A glycine, the first of three in a row, marked the binding site on the nucleoid-associated protein DEA08_05335 from a Planctomycetota bacterium. With no side chains in the way, such a loop offers its bare backbone to an antibody Fv. All structures and outcomes here were computed, and none was confirmed by experiment.

The target sequence was: MTGPGGFDLGNLMGMVQQAQQQAEQMKQKMAAELANKTVEGSTGGGMVKVTASGNGELRTLAIDESLYAPGEKDMLEDLIVAAVNVALKKAKELQEEAQQGEMQNMMGGMMGGMGGGGGMPDLSSLLGGMGGPPR

The starting Fv was: VH: QVQLQESGPGLVKPSETLSLTCTVSGGSTSFKYYFWTWIRQSPGKGLEWIGHIFNLRPIYYNPSLKSRLTISIDTSKTQFSLKLSSVTAADTAIYYCVRIDDLQPEDIWGQGTMVTVSS VL: DIQMTQSPSSLSASVGDRVTITCQASQDISYFFNWYQQKPGKAPKLLIYDASNLQTGVPSRFSGSGSGTDFTFTISSLQPEDIATYFCQHFDSKSSAFGGGTKVEIK

Modelled complex:
Amino acid sequence: MTGPGGFDLGNLMGMVQQAQQQAEQMKQKMAAELANKTVEGSTGGGMVKVTASGNGELRTLAIDESLYAPGEKDMLEDLIVAAVNVALKKAKELQEEAQQGEMQNMMGGMMGGMGGGGGMPDLSSLLGGMGGPPR
Amino acid sequence: QVQLQESGPGLVKPSETLSLTCTVSGGSTSFKYYFWTWIRQSPGKGLEWIGHIFNLRPIYYNPSLKSRLTISIDTSKTQFSLKLSSVTAADTAIYYCVRIDDLQPEDIWGQGTMVTVSS
Amino acid sequence: DIQMTQSPSSLSASVGDRVTITCQASQDISYFFNWYQQKPGKAPKLLIYDASNLQTGVPSRFSGSGSGTDFTFTISSLQPEDIATYFCQHFDSKSSAFGGGTKVEIK
Repeated sequence: MTGPGGFDLGNLMGMVQQAQQQAEQMKQKMAAELANKTVEGSTGGGMVKVTASGNGELRTLAIDESLYAPGEKDMLEDLIVAAVNVALKKAKELQEEAQQGEMQNMMGGMMGGMGGGGGMPDLSSLLGGMGGPPR
Repeated sequence: QVQLQESGPGLVKPSETLSLTCTVSGGSTSFKYYFWTWIRQSPGKGLEWIGHIFNLRPIYYNPSLKSRLTISIDTSKTQFSLKLSSVTAADTAIYYCVRIDDLQPEDIWGQGTMVTVSS
Repeated sequence: DIQMTQSPSSLSASVGDRVTITCQASQDISYFFNWYQQKPGKAPKLLIYDASNLQTGVPSRFSGSGSGTDFTFTISSLQPEDIATYFCQHFDSKSSAFGGGTKVEIK
């Protein structure tokens, strides 16, 4: 903002467009990186194994043949659901770690661009509580 | 407050059959998603997995014991059992029954029962 | 048969020391691997499951790492109440095997 007492709406709209483009590029980069990662969920001591991407897309399902026995349908279904949920939780943890890493990169760029004399906003509340949860 | 308690003879003669029962008490009697397990501990071999049942099926045994071993479960009595035939002094150990939760990583151990194989 | 080779068989350390115990599986067991603590006269207690996850109520000074065949257990700052024997274990739907144990003592 330059000039006394006035807003330049054209400059404000330009800054908003650039921020939207940068946010969209960052989102696409993060989605691509997560898509290349794999997580595994397992139940029944390995009787059911599920893999998923970091974005939470399921990729593989492996089921031990003992679960195809007659009368095992309910257990098989329950173990599949449980294994999927383990994999999805791990994918969510990767997504949260990726978001935290991108936040730190943005802070580094902001600190470098702001120079030594500028006041830095307290961003600790944005970073607090984002550590990996215990299982 | 689930509790497991081993019971059976503390002294068994060589060549006879060791027979133990684990009684499950103090809570839900669901058998779903648990490994019903026997483990033993001796000064010579340390901790040794004997075998387990998962969700009433399937039964898996330690290969070194398989030819002499039977594990069974009786859901109506909330009990599971171990029979080991043709015992020798090498089978002298503390025997534990263990419930291992597959979905919430948790195990519950019995107190253990000493079994001595001696003439 | 899967065999677990645990080392050392015993160790002695001072309060506050970092303690490291290793375990090697005879074949790839992925993360189907646990650590137990056993105090005299008591049954073993699960500390760490799936190689690296702390069981509920276990102090954060305990940690585990590794996958495949090589696994490590660490006590970051040994406390008097940590005197015990520690065991590694492979456990899956079809089998289980324990390491030989590590007796931890205070100097």

Numbering is sequential along each chain, and antibody residues are labelled VH or VL. The target's G44–G46 loop lay between strands bearing E40, S42, T43, M47 and K49, beside a helix presenting M75, D78, L79 and A82.

In the first trial, VH Y33N + VL N53L, predicted binding was essentially unaffected. The CDR-H1 tyrosine had hydrogen-bonded to target D78 and rested against D78 and L79, whereas asparagine only grazed L79. VL position 53, in CDR-L2, made no lasting contact in either form. VH L103 gained a contact with target A82, which may have offset the loss. Neither substitution was kept.

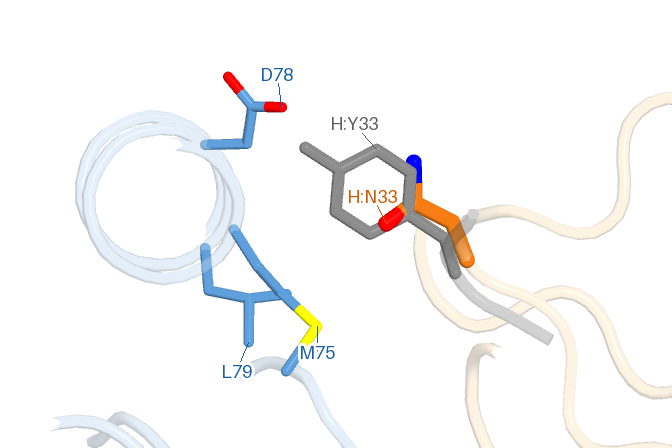
VH Y33N is shown with target M75, D78 and L79, the old side chain in gray, the new in orange and the target residues in blue. Each close-up shows one of several predicted models, with close polar atoms joined by dashes; some don't hold up in repeat predictions, and the text doesn't count them.

In silico, VH P105I raised affinity for the target, and it entered the working design. Neither residue at this CDR-H3 position touched the target consistently, so the contacts did not explain the gain. Removing proline's backbone constraint may have let the loop settle more favorably.

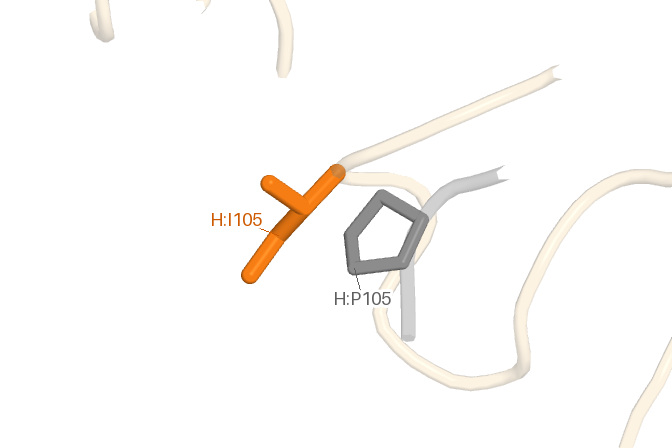
VH P105I is shown with no target residue near enough to draw.

As a result of VH F35L, predicted affinity fell sharply. The CDR-H1 phenylalanine had lain against target G44 and G45, and with leucine the antibody could not be placed reliably. A flat ring probably covered the exposed glycine backbone in a way that a branched side chain could not.

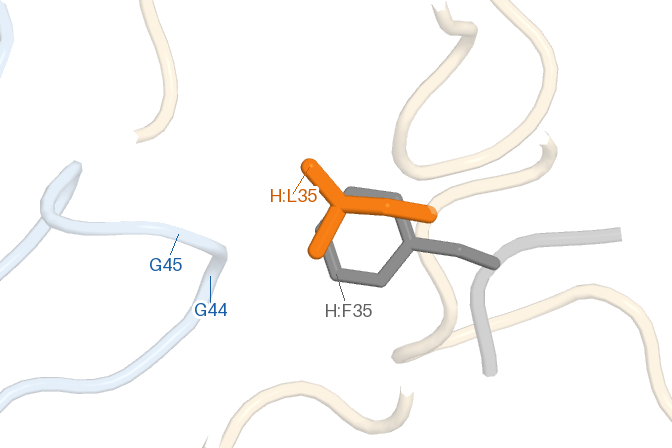
VH F35L is shown with target G44 and G45.

With VH F54R, modelled binding suffered badly. This CDR-H2 ring had bridged target G44, M47 and L79, and the arginine variant yielded no dependable complex. A charged group was presumably ill suited to the largely nonpolar patch between loop and helix.

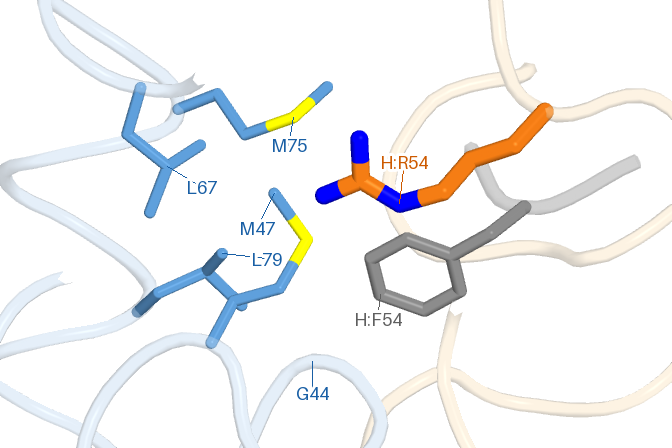
VH F54R is shown with target G44, M47, L67, M75 and L79.

By computation, VH F35V greatly lowered affinity. Replacing the ring that covered target G44 and G45 again left no trustworthy binding geometry. Valine and leucine are both hydrophobic, so the position appeared to need phenylalanine's reach or flatness as well.

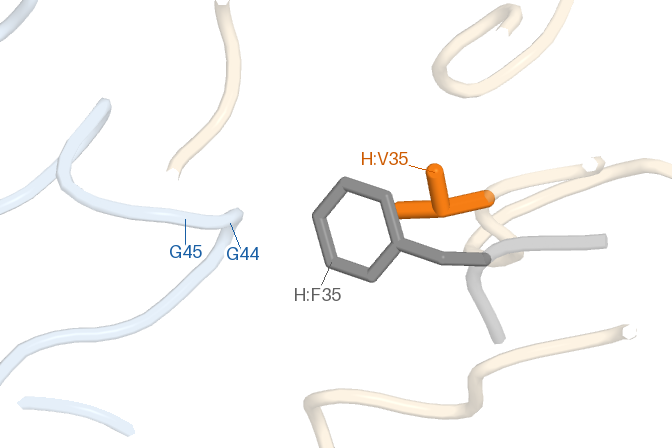
VH F35V is shown beside target G44 and G45.

Following VH L103K + VL D92Y, expected affinity decreased. In CDR-H3, lysine kept leucine's contact with target T43. In CDR-L3, tyrosine lay against target G45, G46 and K49, where aspartate had only brushed G45. VH Q104 also gained contact with G45, while VL F32 lost it. Placing a charge near target A82 and V86, or removing an acid near K49, could have outweighed the added packing, but the two substitutions were not tested apart.

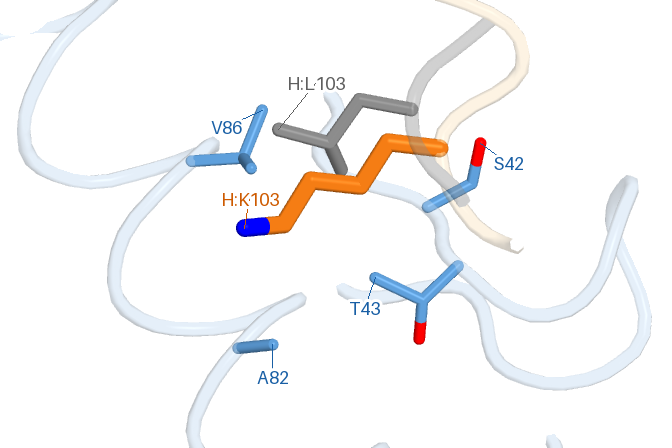
VH L103K is shown with target S42, T43, A82 and V86.

In the case of VH L103F + VL D92N, predicted binding deteriorated severely. No credible complex remained in which to follow the former contacts with target T43 and G45. The ring may have been too bulky, or the aspartate, removed in both paired trials, may have mattered more than its light contact suggested.

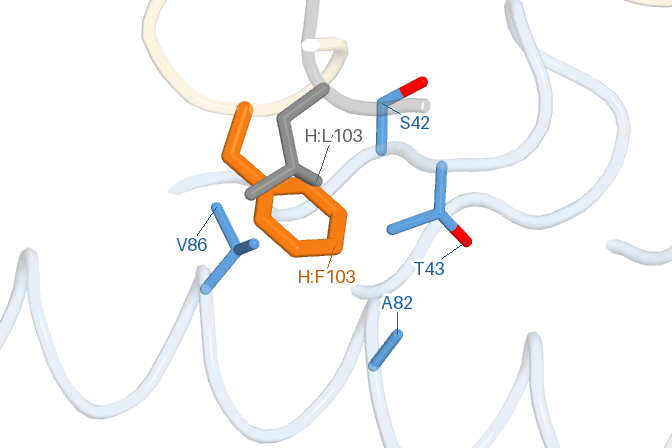
VH L103F is shown beside target S42, T43, A82 and V86.

In silico, VL F32M left affinity about the same and was not retained. The CDR-L1 phenylalanine had spanned target S42, G45, G46 and K49. Methionine reached only the two glycines, and neighboring VL Y31 lost the hydrogen bonds it had been making to target E40 and S42. This side of the loop seemed to tolerate a flexible nonpolar substitute for a ring.

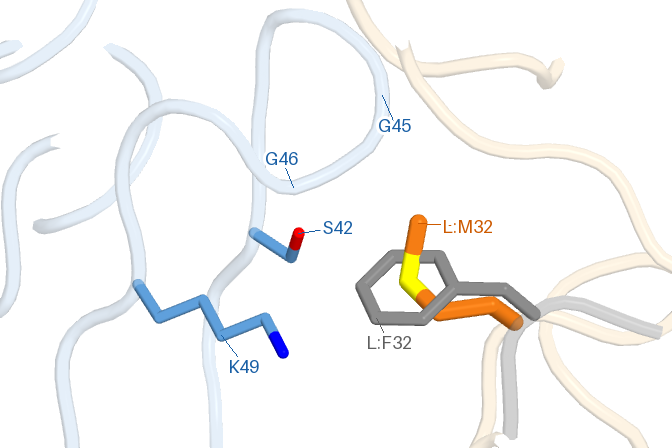
VL F32M is shown with target S42, G45, G46 and K49.

As a result of VH P58I, computed affinity increased, and the substitution joined VH P105I in the working design. The CDR-H2 proline had made no stable contact, whereas isoleucine nestled against target M47 and S66. Extending the nonpolar cover over the methionine plausibly outweighed the contacts lost between VH F35 and target G45 and between VL F32 and target S42.

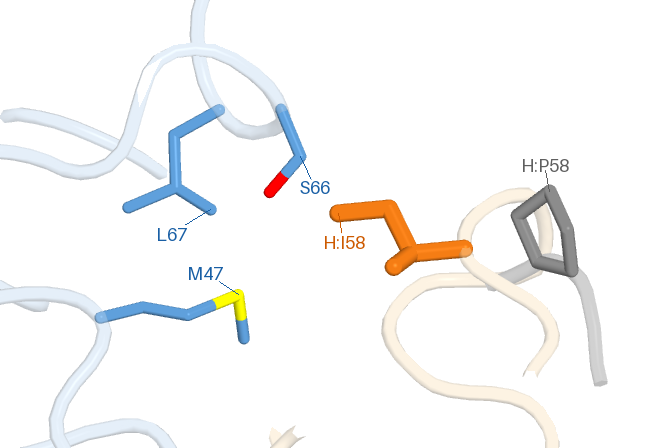
VH P58I is shown with target M47, S66 and L67.

For VH F54V, modelled binding was far weaker. Where phenylalanine had pressed on target G44, M47 and L79, valine merely skimmed M47 and M75. VH R57 and VH I58 also lost hold of target S66, and VH D102 of target L79. Together with the arginine result, this suggested that the patch required a side chain both large and nonpolar.

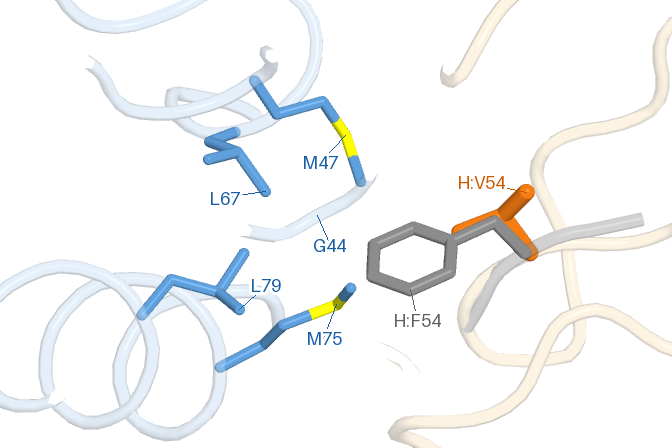
VH F54V is shown among target G44, M47, L67, M75 and L79.

By prediction, VH F35S + VH I58H lowered affinity steeply. Serine gave up the contact with target G44. Histidine stayed on target M47 and exchanged the S66 contact for a hydrogen bond to E72. Nearby, VH F54 shifted from target L79 to M75, VH R57 moved its hydrogen bond from the backbone of target S66 to that of G71, and VL Y31 lost its bond to target S42. The earlier results at VH position 35 made the missing ring the likelier cause, although histidine's share was unknown.

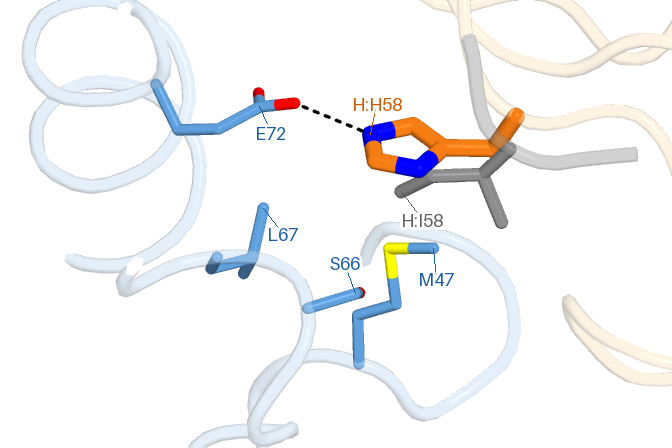
VH I58H is shown with target M47, S66, L67 and E72.

After VH D102N, expected affinity held, and the working design was unchanged. Both CDR-H3 residues leaned on target L79 and formed a main-chain hydrogen bond with the backbone of target G44. That bond needs no particular side chain, and the negative charge appeared dispensable.

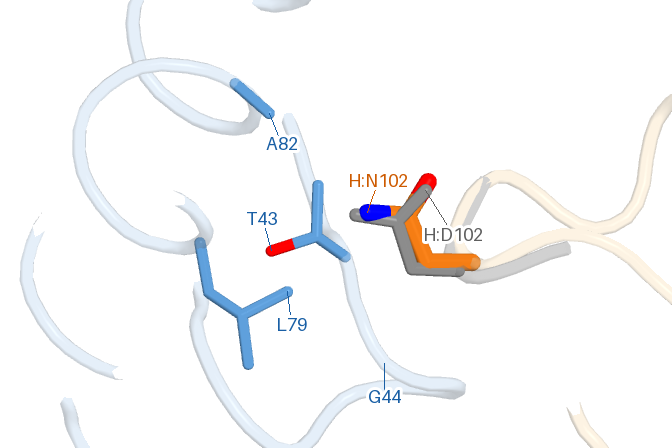
VH D102N is shown with target T43, G44, L79 and A82.

With VH N55A + VH D102F, predicted binding improved, and both were carried forward. In CDR-H2, alanine stayed against target M75 but surrendered asparagine's hydrogen bond to E72. Phenylalanine preserved the backbone bond to target G44 and the contact with L79 while also reaching T43 and A82. Elsewhere, VH K32 formed a salt bridge with target E72, VL F32 regained target S42, and VL K94 lost its salt bridge to target D64. Filling the nonpolar space between strand and helix was a plausible source of the gain, though neither substitution was tested alone.

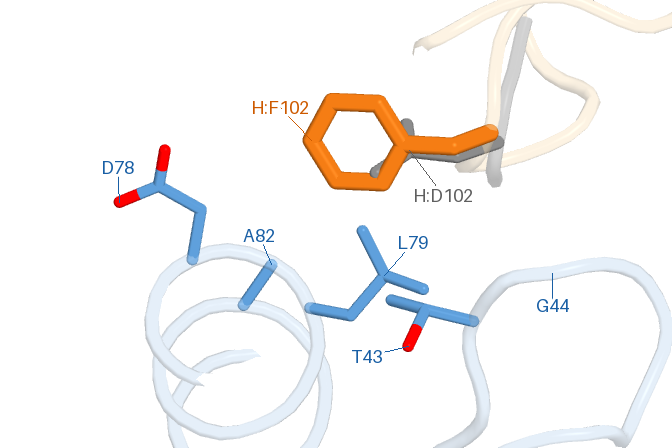
VH D102F is shown with target T43, G44, D78, L79 and A82.

In silico, VH R57Y did not appreciably alter affinity, so arginine stayed. This CDR-H2 residue had hydrogen-bonded to the backbone of target S66 and L67. Tyrosine kept the S66 bond and lay against target A69 and E72. The packing of VH K32 moved from target M75 to E72, and VL K94 recovered its salt bridge with target D64. The gains and losses apparently balanced.

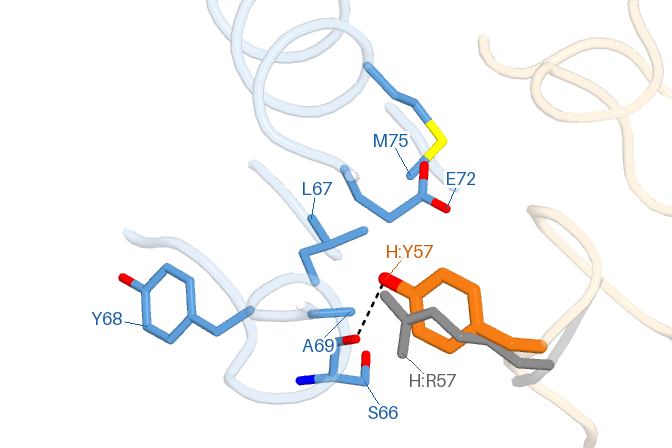
VH R57Y is shown with target S66, L67, Y68, A69, E72 and M75.

The best design carried N55A + P58I + D102F + P105I in VH, with VL unchanged. Its interface was modelled with confidence, and it was predicted to bind far better than the starting Fv.

Its sequence was: VH: QVQLQESGPGLVKPSETLSLTCTVSGGSTSFKYYFWTWIRQSPGKGLEWIGHIFALRIIYYNPSLKSRLTISIDTSKTQFSLKLSSVTAADTAIYYCVRIDFLQIEDIWGQGTMVTVSS VL: DIQMTQSPSSLSASVGDRVTITCQASQDISYFFNWYQQKPGKAPKLLIYDASNLQTGVPSRFSGSGSGTDFTFTISSLQPEDIATYFCQHFDSKSSAFGGGTKVEIK

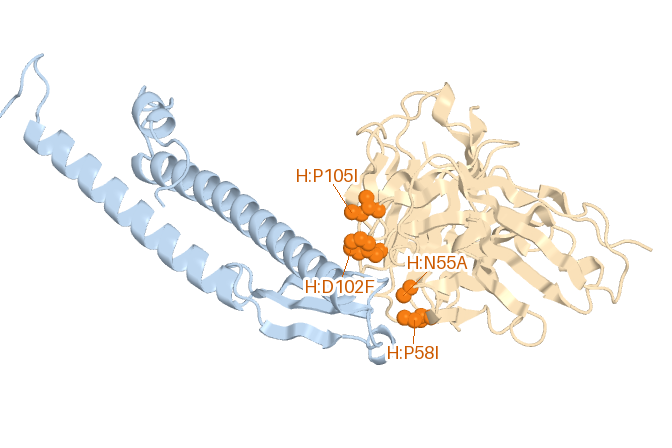
The final complex is shown with the target in pale blue, the antibody in pale orange and the side chains that differ from the start as orange spheres.

Overall, the predictions favored a binder that enclosed the glycine loop and its nonpolar surroundings. Phenylalanines at VH 35, over target G44, and VH 54, across target G44, M47 and L79, appeared to carry the interface. Around them, the favored residues were isoleucine at VH 58 against target M47, phenylalanine at VH 102 paired with alanine at VH 55, and isoleucine in place of proline at VH 105, away from direct contact. Main-chain hydrogen bonds from VH F102 and VL S93 secured target G44 and G45.

VH 33, VH 57 and VL 32 each tolerated the one alternative tried. The predictions argued against smaller or charged replacements for the two central rings, and against changing VH L103 and VL D92 together, even when doing so added contacts.